The binder, a 65-residue helical miniprotein, covers a patch of β-strands and adjoining loops on a YbjN domain-containing protein from Chlorobium. This surface mixes aromatic and aliphatic side chains with charged ones. All structures here are models, and every binding outcome is predicted from them rather than measured.

Target sequence: MLREYFPDGSIETLEQNGDYRLSANLIIDDRVYWLSIESHEITEWLLVYLYPPFMVPAAKYAEASTLFNTINDRYSYPGRLTVSDDGGICYKQILDMEGIEPSMRMLRNMVDSARKLFENHAEAIRRVSSDYRRGAKIVCLC

Starting binder, the first working design: MKEFDFTEIEEAQAFHHWRRLRMLMPGKEGLKKADEVFEEMLEQADNFEELRKIHKAYLKENFGQ

Predicted complex (target, then binder):
Amino acid sequence: MLREYFPDGSIETLEQNGDYRLSANLIIDDRVYWLSIESHEITEWLLVYLYPPFMVPAAKYAEASTLFNTINDRYSYPGRLTVSDDGGICYKQILDMEGIEPSMRMLRNMVDSARKLFENHAEAIRRVSSDYRRGAKIVCLC
Amino acid sequence: MKEFDFTEIEEAQAFHHWRRLRMLMPGKEGLKKADEVFEEMLEQADNFEELRKIHKAYLKENFGQ
């Protein structure tokens, strides 16, 4: 079960209009990431998204974009690492299931691949990121 | 100031709550609104559990989530 990954009973589920979402906290290198797994009935897509607890500051956006493209290009991860317009980082994997039910092993493998990317490239990603664990709280509260 | 006794895990969870609001409110004005809404949630909540409930209720009411 995926619960073996998740501290504090953090698993939450949502069902709406044929879409299912599971979200949970995932610990990677002593940092708390947010995991979202979505199953969309109409498209039959399975989505695994993993968000780190840090962001890319505006000054490093170009460097981060180049780094993430390099990681996506040179390594055979089944998903891809992205940076959004506001500096948000997300690992994304989307599968067209076409009538196939995902197994728990399949889901575990998808999550493990996302974890492995962040573990393997931790230093490089850190150099283009800000530690928003404290910074985001300061910015939001100030 | 109401946000000062979150554990490290709760701080990370609050950060992710903030990021989710921004993902649902794209664009320059949307990001600004998301930050304002989150600030109000922090002011209403006396602890993280209340923050989580306020955030969840807001997402359900405004985005059907």

## Mutant 1: F15M

Binder Phe15, in helix 1, rests against target Pro53, Phe54, Met55 and Tyr132. In the F15M mutant, predicted binding is far weaker than in the working design. No reliable pose emerges, suggesting that a flexible chain cannot replace the ring.

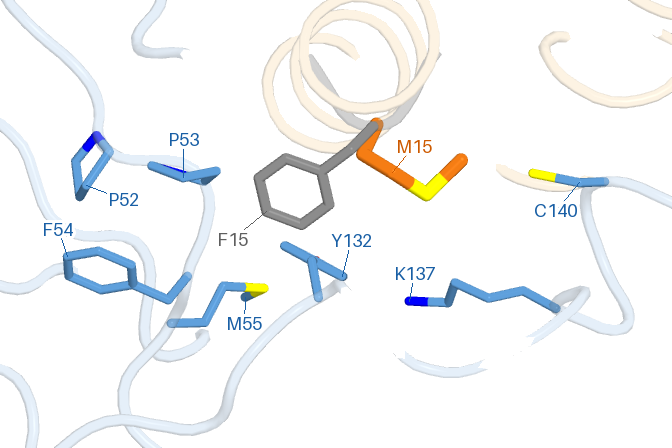
F15M, with the old side chain gray, the new one orange, and target residues including Pro53, Phe54, Met55 and Tyr132 blue. Throughout, dashed lines are the polar contacts of just the one model drawn; the text follows the consensus of the predictions, so the two can differ.

## Mutant 2: E8R/E11N

Binder Glu8 and Glu11, in helix 1, have no steady target partners. The E8R/E11N change sharply decreases predicted affinity. The binder cannot be placed confidently; the original contacts do not explain why, though lost negative charge may matter.

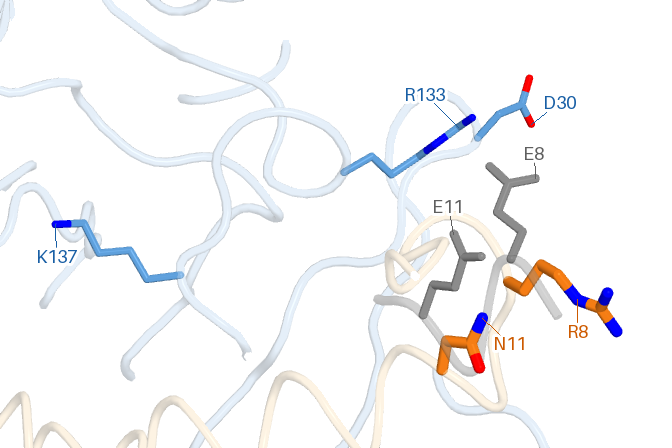
E8R/E11N near target Asp30, Arg133 and Lys137.

## Mutant 3: F15Y

F15Y adds a hydroxyl to the binder ring lying against target Pro53, Phe54, Met55 and Tyr132. Carrying it, the binder is improved in predicted binding and becomes the working design. Tyr15 keeps those contacts and hydrogen-bonds to the backbone of target Phe54, a plausible source of the gain. The pose also shifts, letting binder Ile9 reach target Val32.

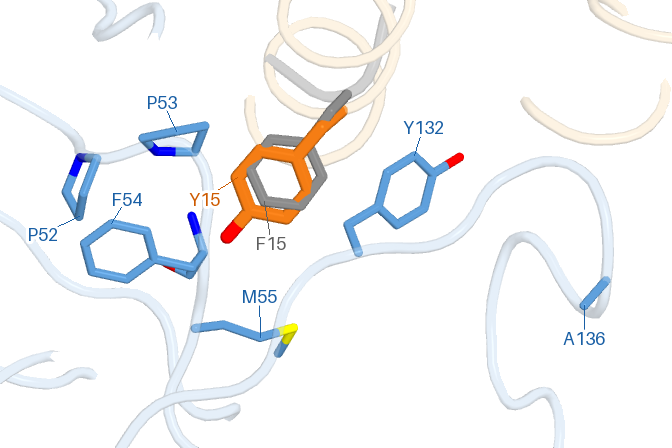
F15Y beside target Pro53, Phe54, Met55 and Tyr132.

## Mutant 4: E3Q/F4Y

E3Q/F4Y alters the binder's N-terminal loop, where Glu3 grazes target Gly135 and the Phe4 backbone hydrogen-bonds to target Arg134. The modelled grip stays about as it was, and the working design stands. Neither new residue holds a contact, so those interactions appear dispensable.

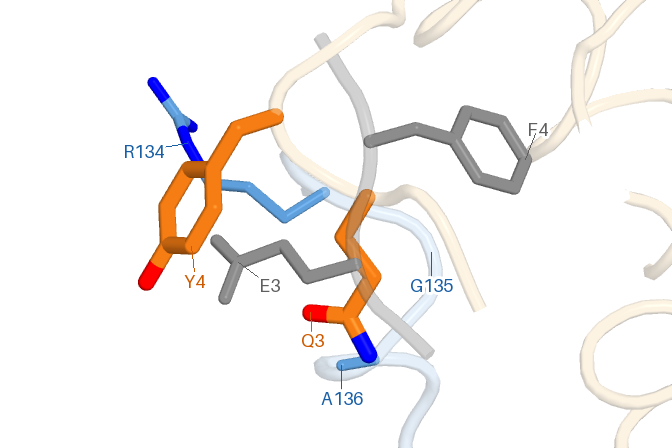
E3Q/F4Y near target Arg134, Gly135 and Ala136.

## Mutant 5: F6E/Y15F

Binder loop residue Phe6 leans on target Arg134, while binder Tyr15 hydrogen-bonds to target Phe54. In the F6E/Y15F mutant, predicted binding is weaker than in the working design. Glu6 finds no partner, Phe15 packs without the hydrogen bond, and the shifted pose breaks binder Arg19's salt bridge to target Asp86. Either mutation could be responsible.

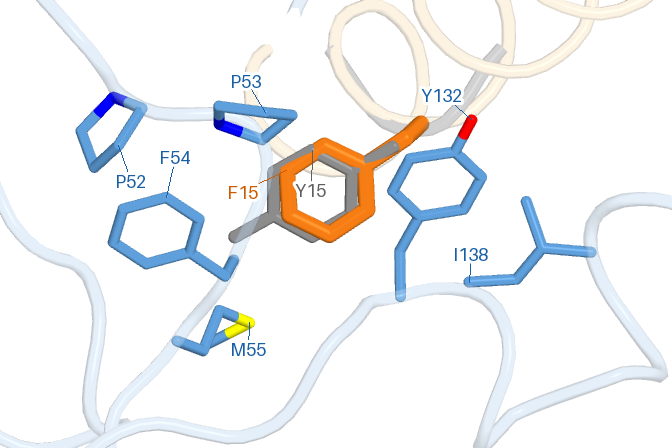
Y15F among target Pro53, Phe54, Met55 and Tyr132.

## Mutant 6: R22H/L42Q

Binder Arg22, in helix 1, forms a salt bridge with target Asp86; Leu42, in helix 2, touches target Ile138. The R22H/L42Q change greatly decreases computed affinity, leaving no dependable pose. Shorter, mostly neutral histidine probably loses the bridge, and polar glutamine may suit isoleucine poorly.

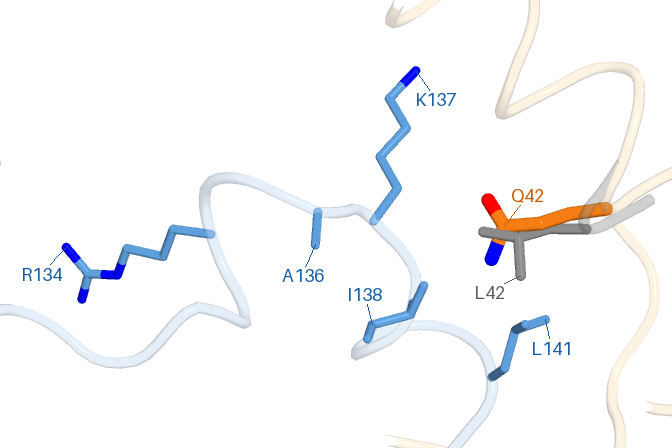
L42Q near target Ala136, Ile138 and Leu141.

## Mutant 7: R22H/F38N

Binder Arg22, the partner of target Asp86, now changes alongside Phe38, which meets target Ile138 from helix 2. Carrying R22H/F38N, the binder is severely impaired in predicted binding. Its placement is uncertain. R22H is the common suspect, but both mutants containing it also remove a hydrophobic side chain.

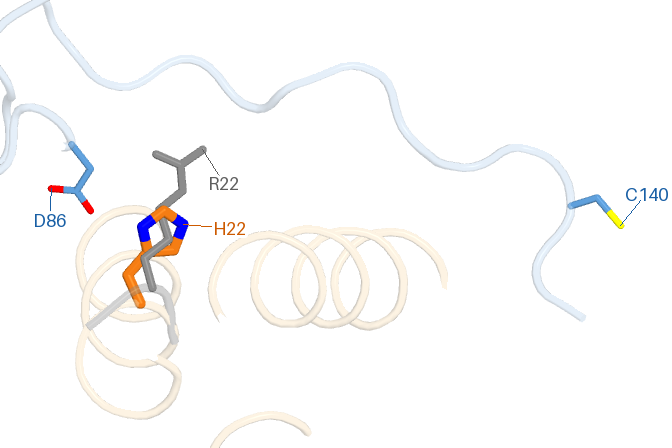
R22H beside target Asp86 and Cys140.

## Mutant 8: Y15F/H16F

Y15F/H16F removes the binder hydroxyl bonded to target Phe54 and replaces binder His16, which hydrogen-bonds to target Val32's backbone and touches Tyr33, Trp34, Tyr51 and Pro53. The modelled grip tightens, and both mutations carry forward. Phe16 packs against all of histidine's partners plus target Pro52, and the shifted pose lets binder Gln13 hydrogen-bond to target Asn25. This largely nonpolar pocket plausibly prefers a nonpolar ring, though H16F is not tested alone.

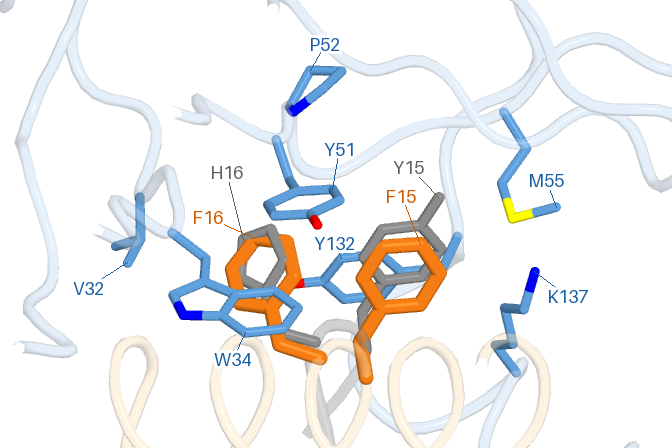
Y15F/H16F among target Val32, Trp34, Tyr51, Pro52 and Met55.

## Mutant 9: Q13M/Q65R

Binder Gln13, in helix 1, hydrogen-bonds to target Asn25; the C-terminal Gln65 brushes target Leu14, Gln16 and Arg21. In the Q13M/Q65R mutant, predicted binding is much weaker than in the working design. No trustworthy complex results. Methionine cannot reproduce the amide's bond, and the new arginine may repel target Arg21.

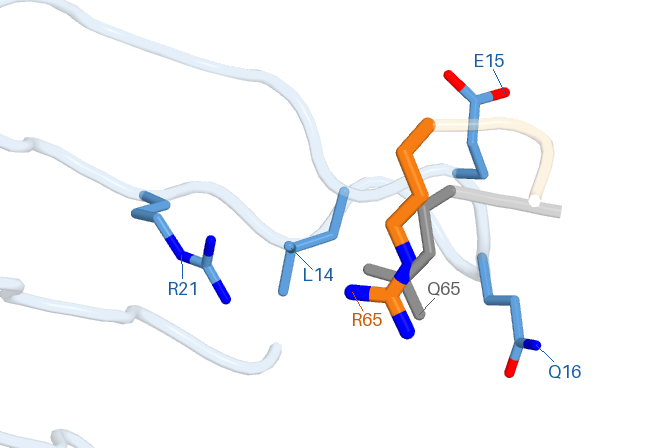
Q65R near target Leu14, Gln16 and Arg21.

## Mutant 10: E8P

Binder Glu8 only skims target Asp30. The E8P change hardly alters predicted affinity and is not kept. Pro8 makes no lasting contact, and is probably tolerated because a helix's first turn does not need its backbone NH.

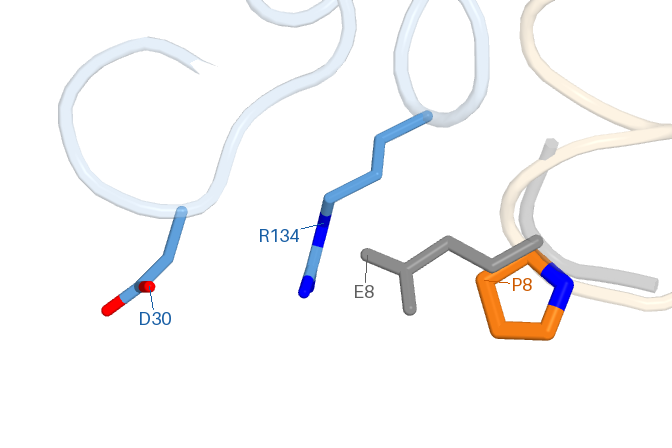
E8P near target Asp30 and Arg134.

## Mutant 11: F16G

Binder Phe16 fills the target pocket lined by Val32 to Trp34 and Tyr51 to Pro53. Carrying F16G, the binder is heavily impaired in predicted binding, with no convincing pose. Glycine likely empties the pocket and may destabilize helix 1.

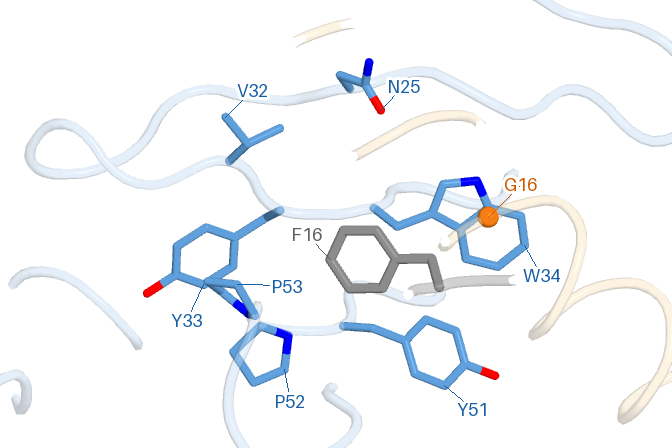
F16G among target Val32, Trp34, Tyr51 and Pro53.

## Mutant 12: W18L

W18L replaces binder Trp18, which spans target Met55 and Leu141 from helix 1. The modelled grip loosens drastically, and the pose becomes unreliable. Leucine is hydrophobic too, so the indole's breadth or reach seems to matter.

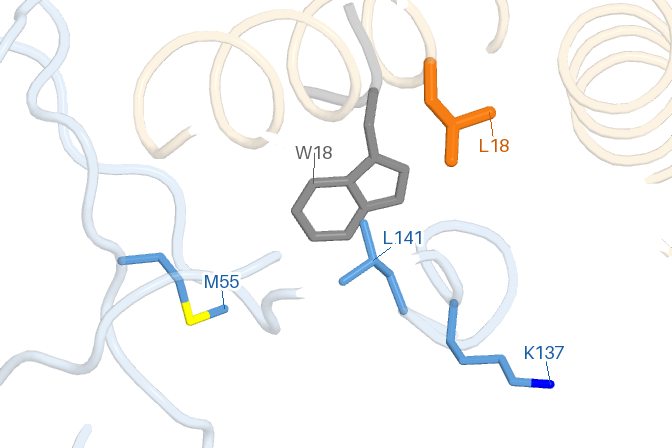
W18L beside target Met55, Lys137 and Leu141.

## Mutant 13: I9T

Binder Ile9, early in helix 1, lightly touches target Asn25 and Val32. In the I9T mutant, predicted binding is about as strong as in the working design, which stays. Thr9 settles against target Val32, suggesting that a smaller branched residue suffices.

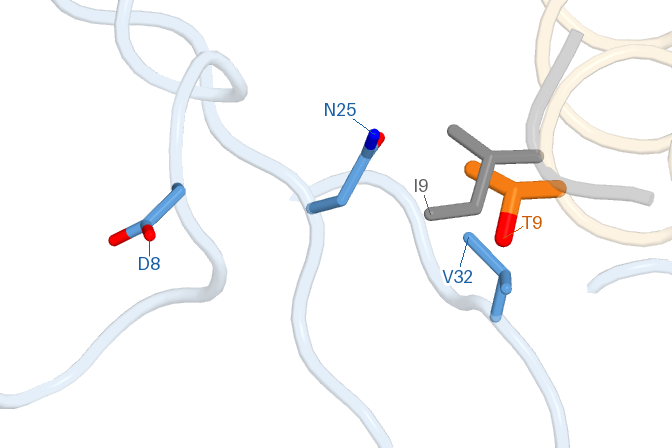
I9T near target Asn25 and Val32.

## Mutant 14: R20E/F38Y

Binder Arg20, in helix 1, lies on target Trp34 near the like-charged target Arg21; binder Phe38 currently lacks a steady partner. The R20E/F38Y change increases predicted affinity and is adopted. Glu20 keeps the packing and replaces likely repulsion with a salt bridge to Arg21. Tyr38 hydrogen-bonds to target Ala136's backbone and rests on target Ile138. Either mutation, or both, may supply the gain.

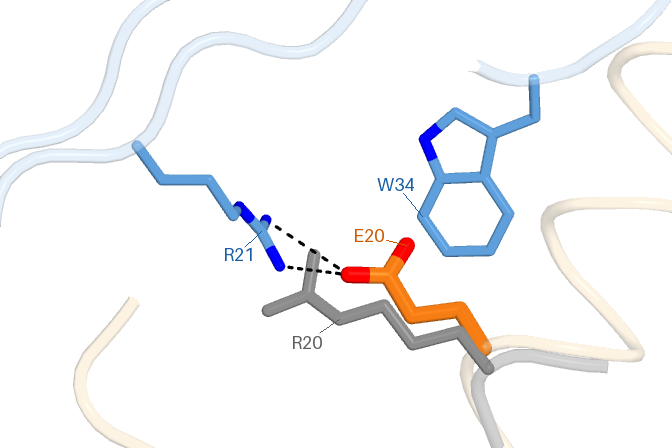
R20E beside target Arg21 and Trp34.

## Mutant 15: E11D

Binder Glu11 now forms a salt bridge with target Arg133 and touches target Gly135. Carrying E11D, the binder is greatly impaired in predicted binding. Asp11 holds neither contact, and the pose shifts. Since the charge is unchanged, shorter reach is the likely cause.

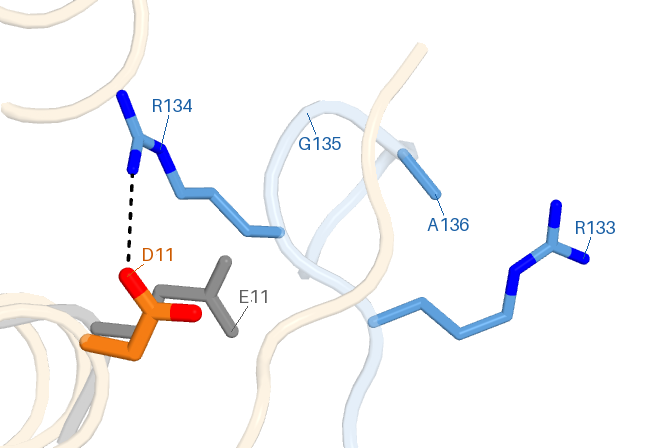
E11D near target Arg133 and Gly135.

## Mutant 16: F4L/M23I

F4L/M23I alters binder Phe4, now without a stable contact, and Met23, which meets target Trp34 and Tyr51 from helix 1. The modelled grip tightens, making this the working design. Leu4 stays unengaged and Ile23 touches the same rings, while polar links to target Glu12 and Arg21 are lost elsewhere. The contacts do not explain the gain, though the more rigid isoleucine may fit better.

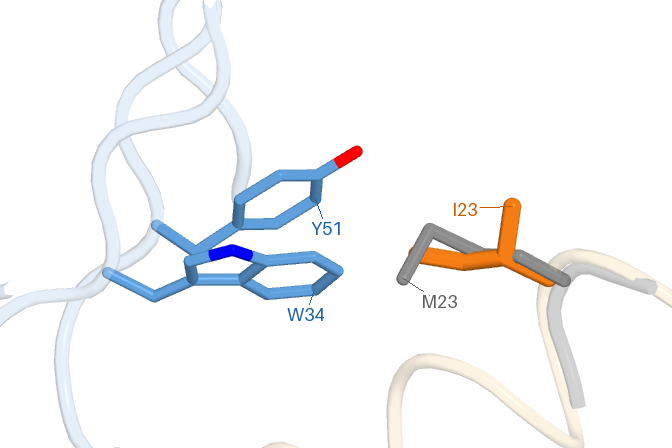
M23I against target Trp34 and Tyr51.

## Mutant 17: R19Y/E20R

Binder Arg19, in helix 1, lies along target Tyr51, Met55 and Gly88 and hydrogen-bonds to Ile89's backbone; binder Glu20 touches target Trp34. In the R19Y/E20R mutant, predicted binding is far weaker than in the working design. No pose is credible. Tyrosine may miss the backbone bond, while Arg20 probably restores repulsion with target Arg21.

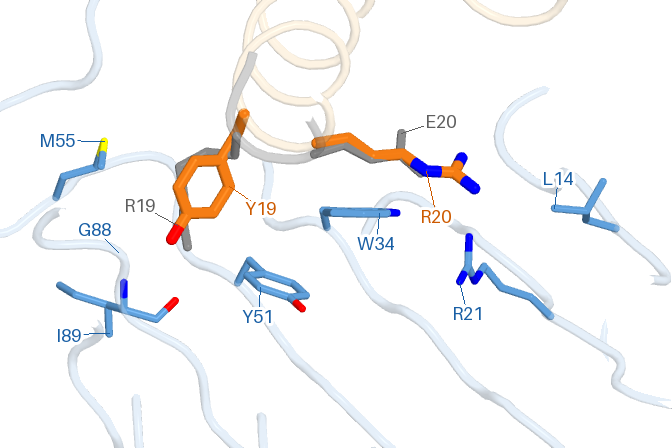
R19Y/E20R among target Arg21, Trp34, Tyr51, Met55 and Ile89.

## Mutant 18: E8Y/A12P

Binder Glu8 now pairs with target Arg133, and binder Ala12 sits against target Val32. The E8Y/A12P change steeply decreases computed affinity, leaving the placement unresolved. Position 8 tolerates substitution in mutant 10, so suspicion falls on proline disrupting helix 1 further in, although losing the salt bridge could contribute.

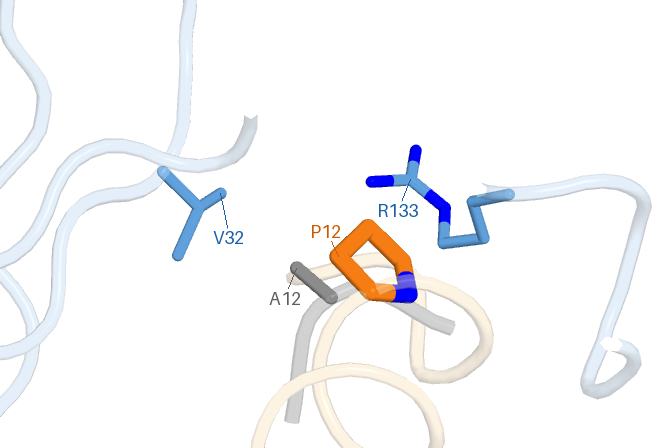
A12P, overlaid on the earlier design's pose, near target Val32 and Arg133.

## Mutant 19: E11F/Y38E

Binder Glu11 contacts target Arg133 and Gly135, while binder Tyr38 engages target Ala136 and Ile138. Carrying E11F/Y38E, the binder is severely impaired in predicted binding, with no reliable placement. Phe11 presumably forfeits attraction to Arg133, and Glu38 can neither supply a ring nor readily donate a hydrogen bond.

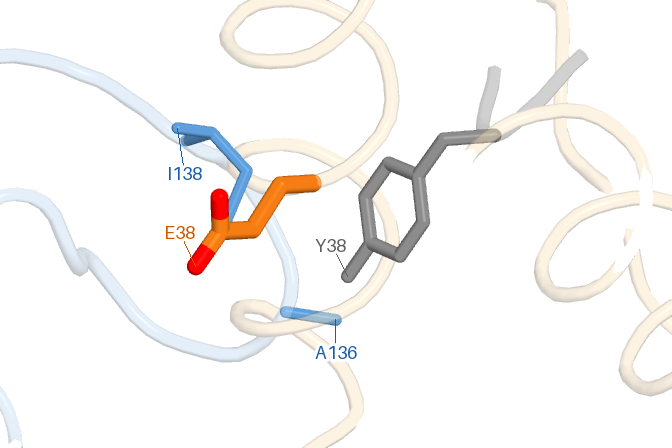
Y38E, overlaid on the earlier design's pose, near target Ala136 and Ile138.

## The final design

Mutant 16 is the overall best, predicted to bind far better than the start. It carries F4L/H16F/R20E/M23I/F38Y, with position 15 back at phenylalanine.

Final sequence: MKELDFTEIEEAQAFFHWRELRILMPGKEGLKKADEVYEEMLEQADNFEELRKIHKAYLKENFGQ

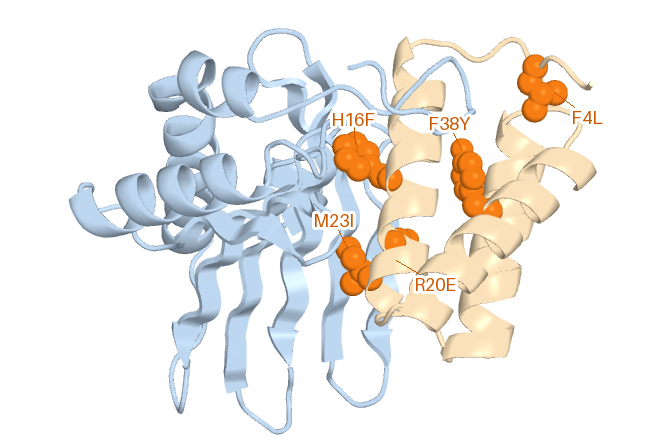
The final complex, with the target pale blue, the binder pale orange and side chains that differ from the start as orange spheres.

The predictions favor an aromatic face on binder helix 1. Phe16 fills the target pocket around Trp34 and Tyr51, phenylalanine or tyrosine at binder position 15 covers target Pro53 to Met55 and Tyr132, and binder Trp18 lies on target Met55. Binder Ala12 and Ile23 extend this nonpolar face, and Tyr38 brings a ring and a hydrogen-bond donor from helix 2 to the target loop around Ala136.

Around that core, the models favor polar side chains with suitable charge and reach, most clearly binder Glu11 near target Arg133. Support for binder Gln13 facing target Asn25, Arg19 reaching target Ile89, Glu20 near target Arg21 and Arg22 pairing with target Asp86 comes only from double mutants, and Glu20's salt bridge is absent from the final model.

Binder positions 3, 4, 8 and 9 tolerate some change. The predictions argue against removing the rings at 15, 16 or 18 and against shortening Glu11, and more tentatively against proline at 12 or positive charge near target Arg21.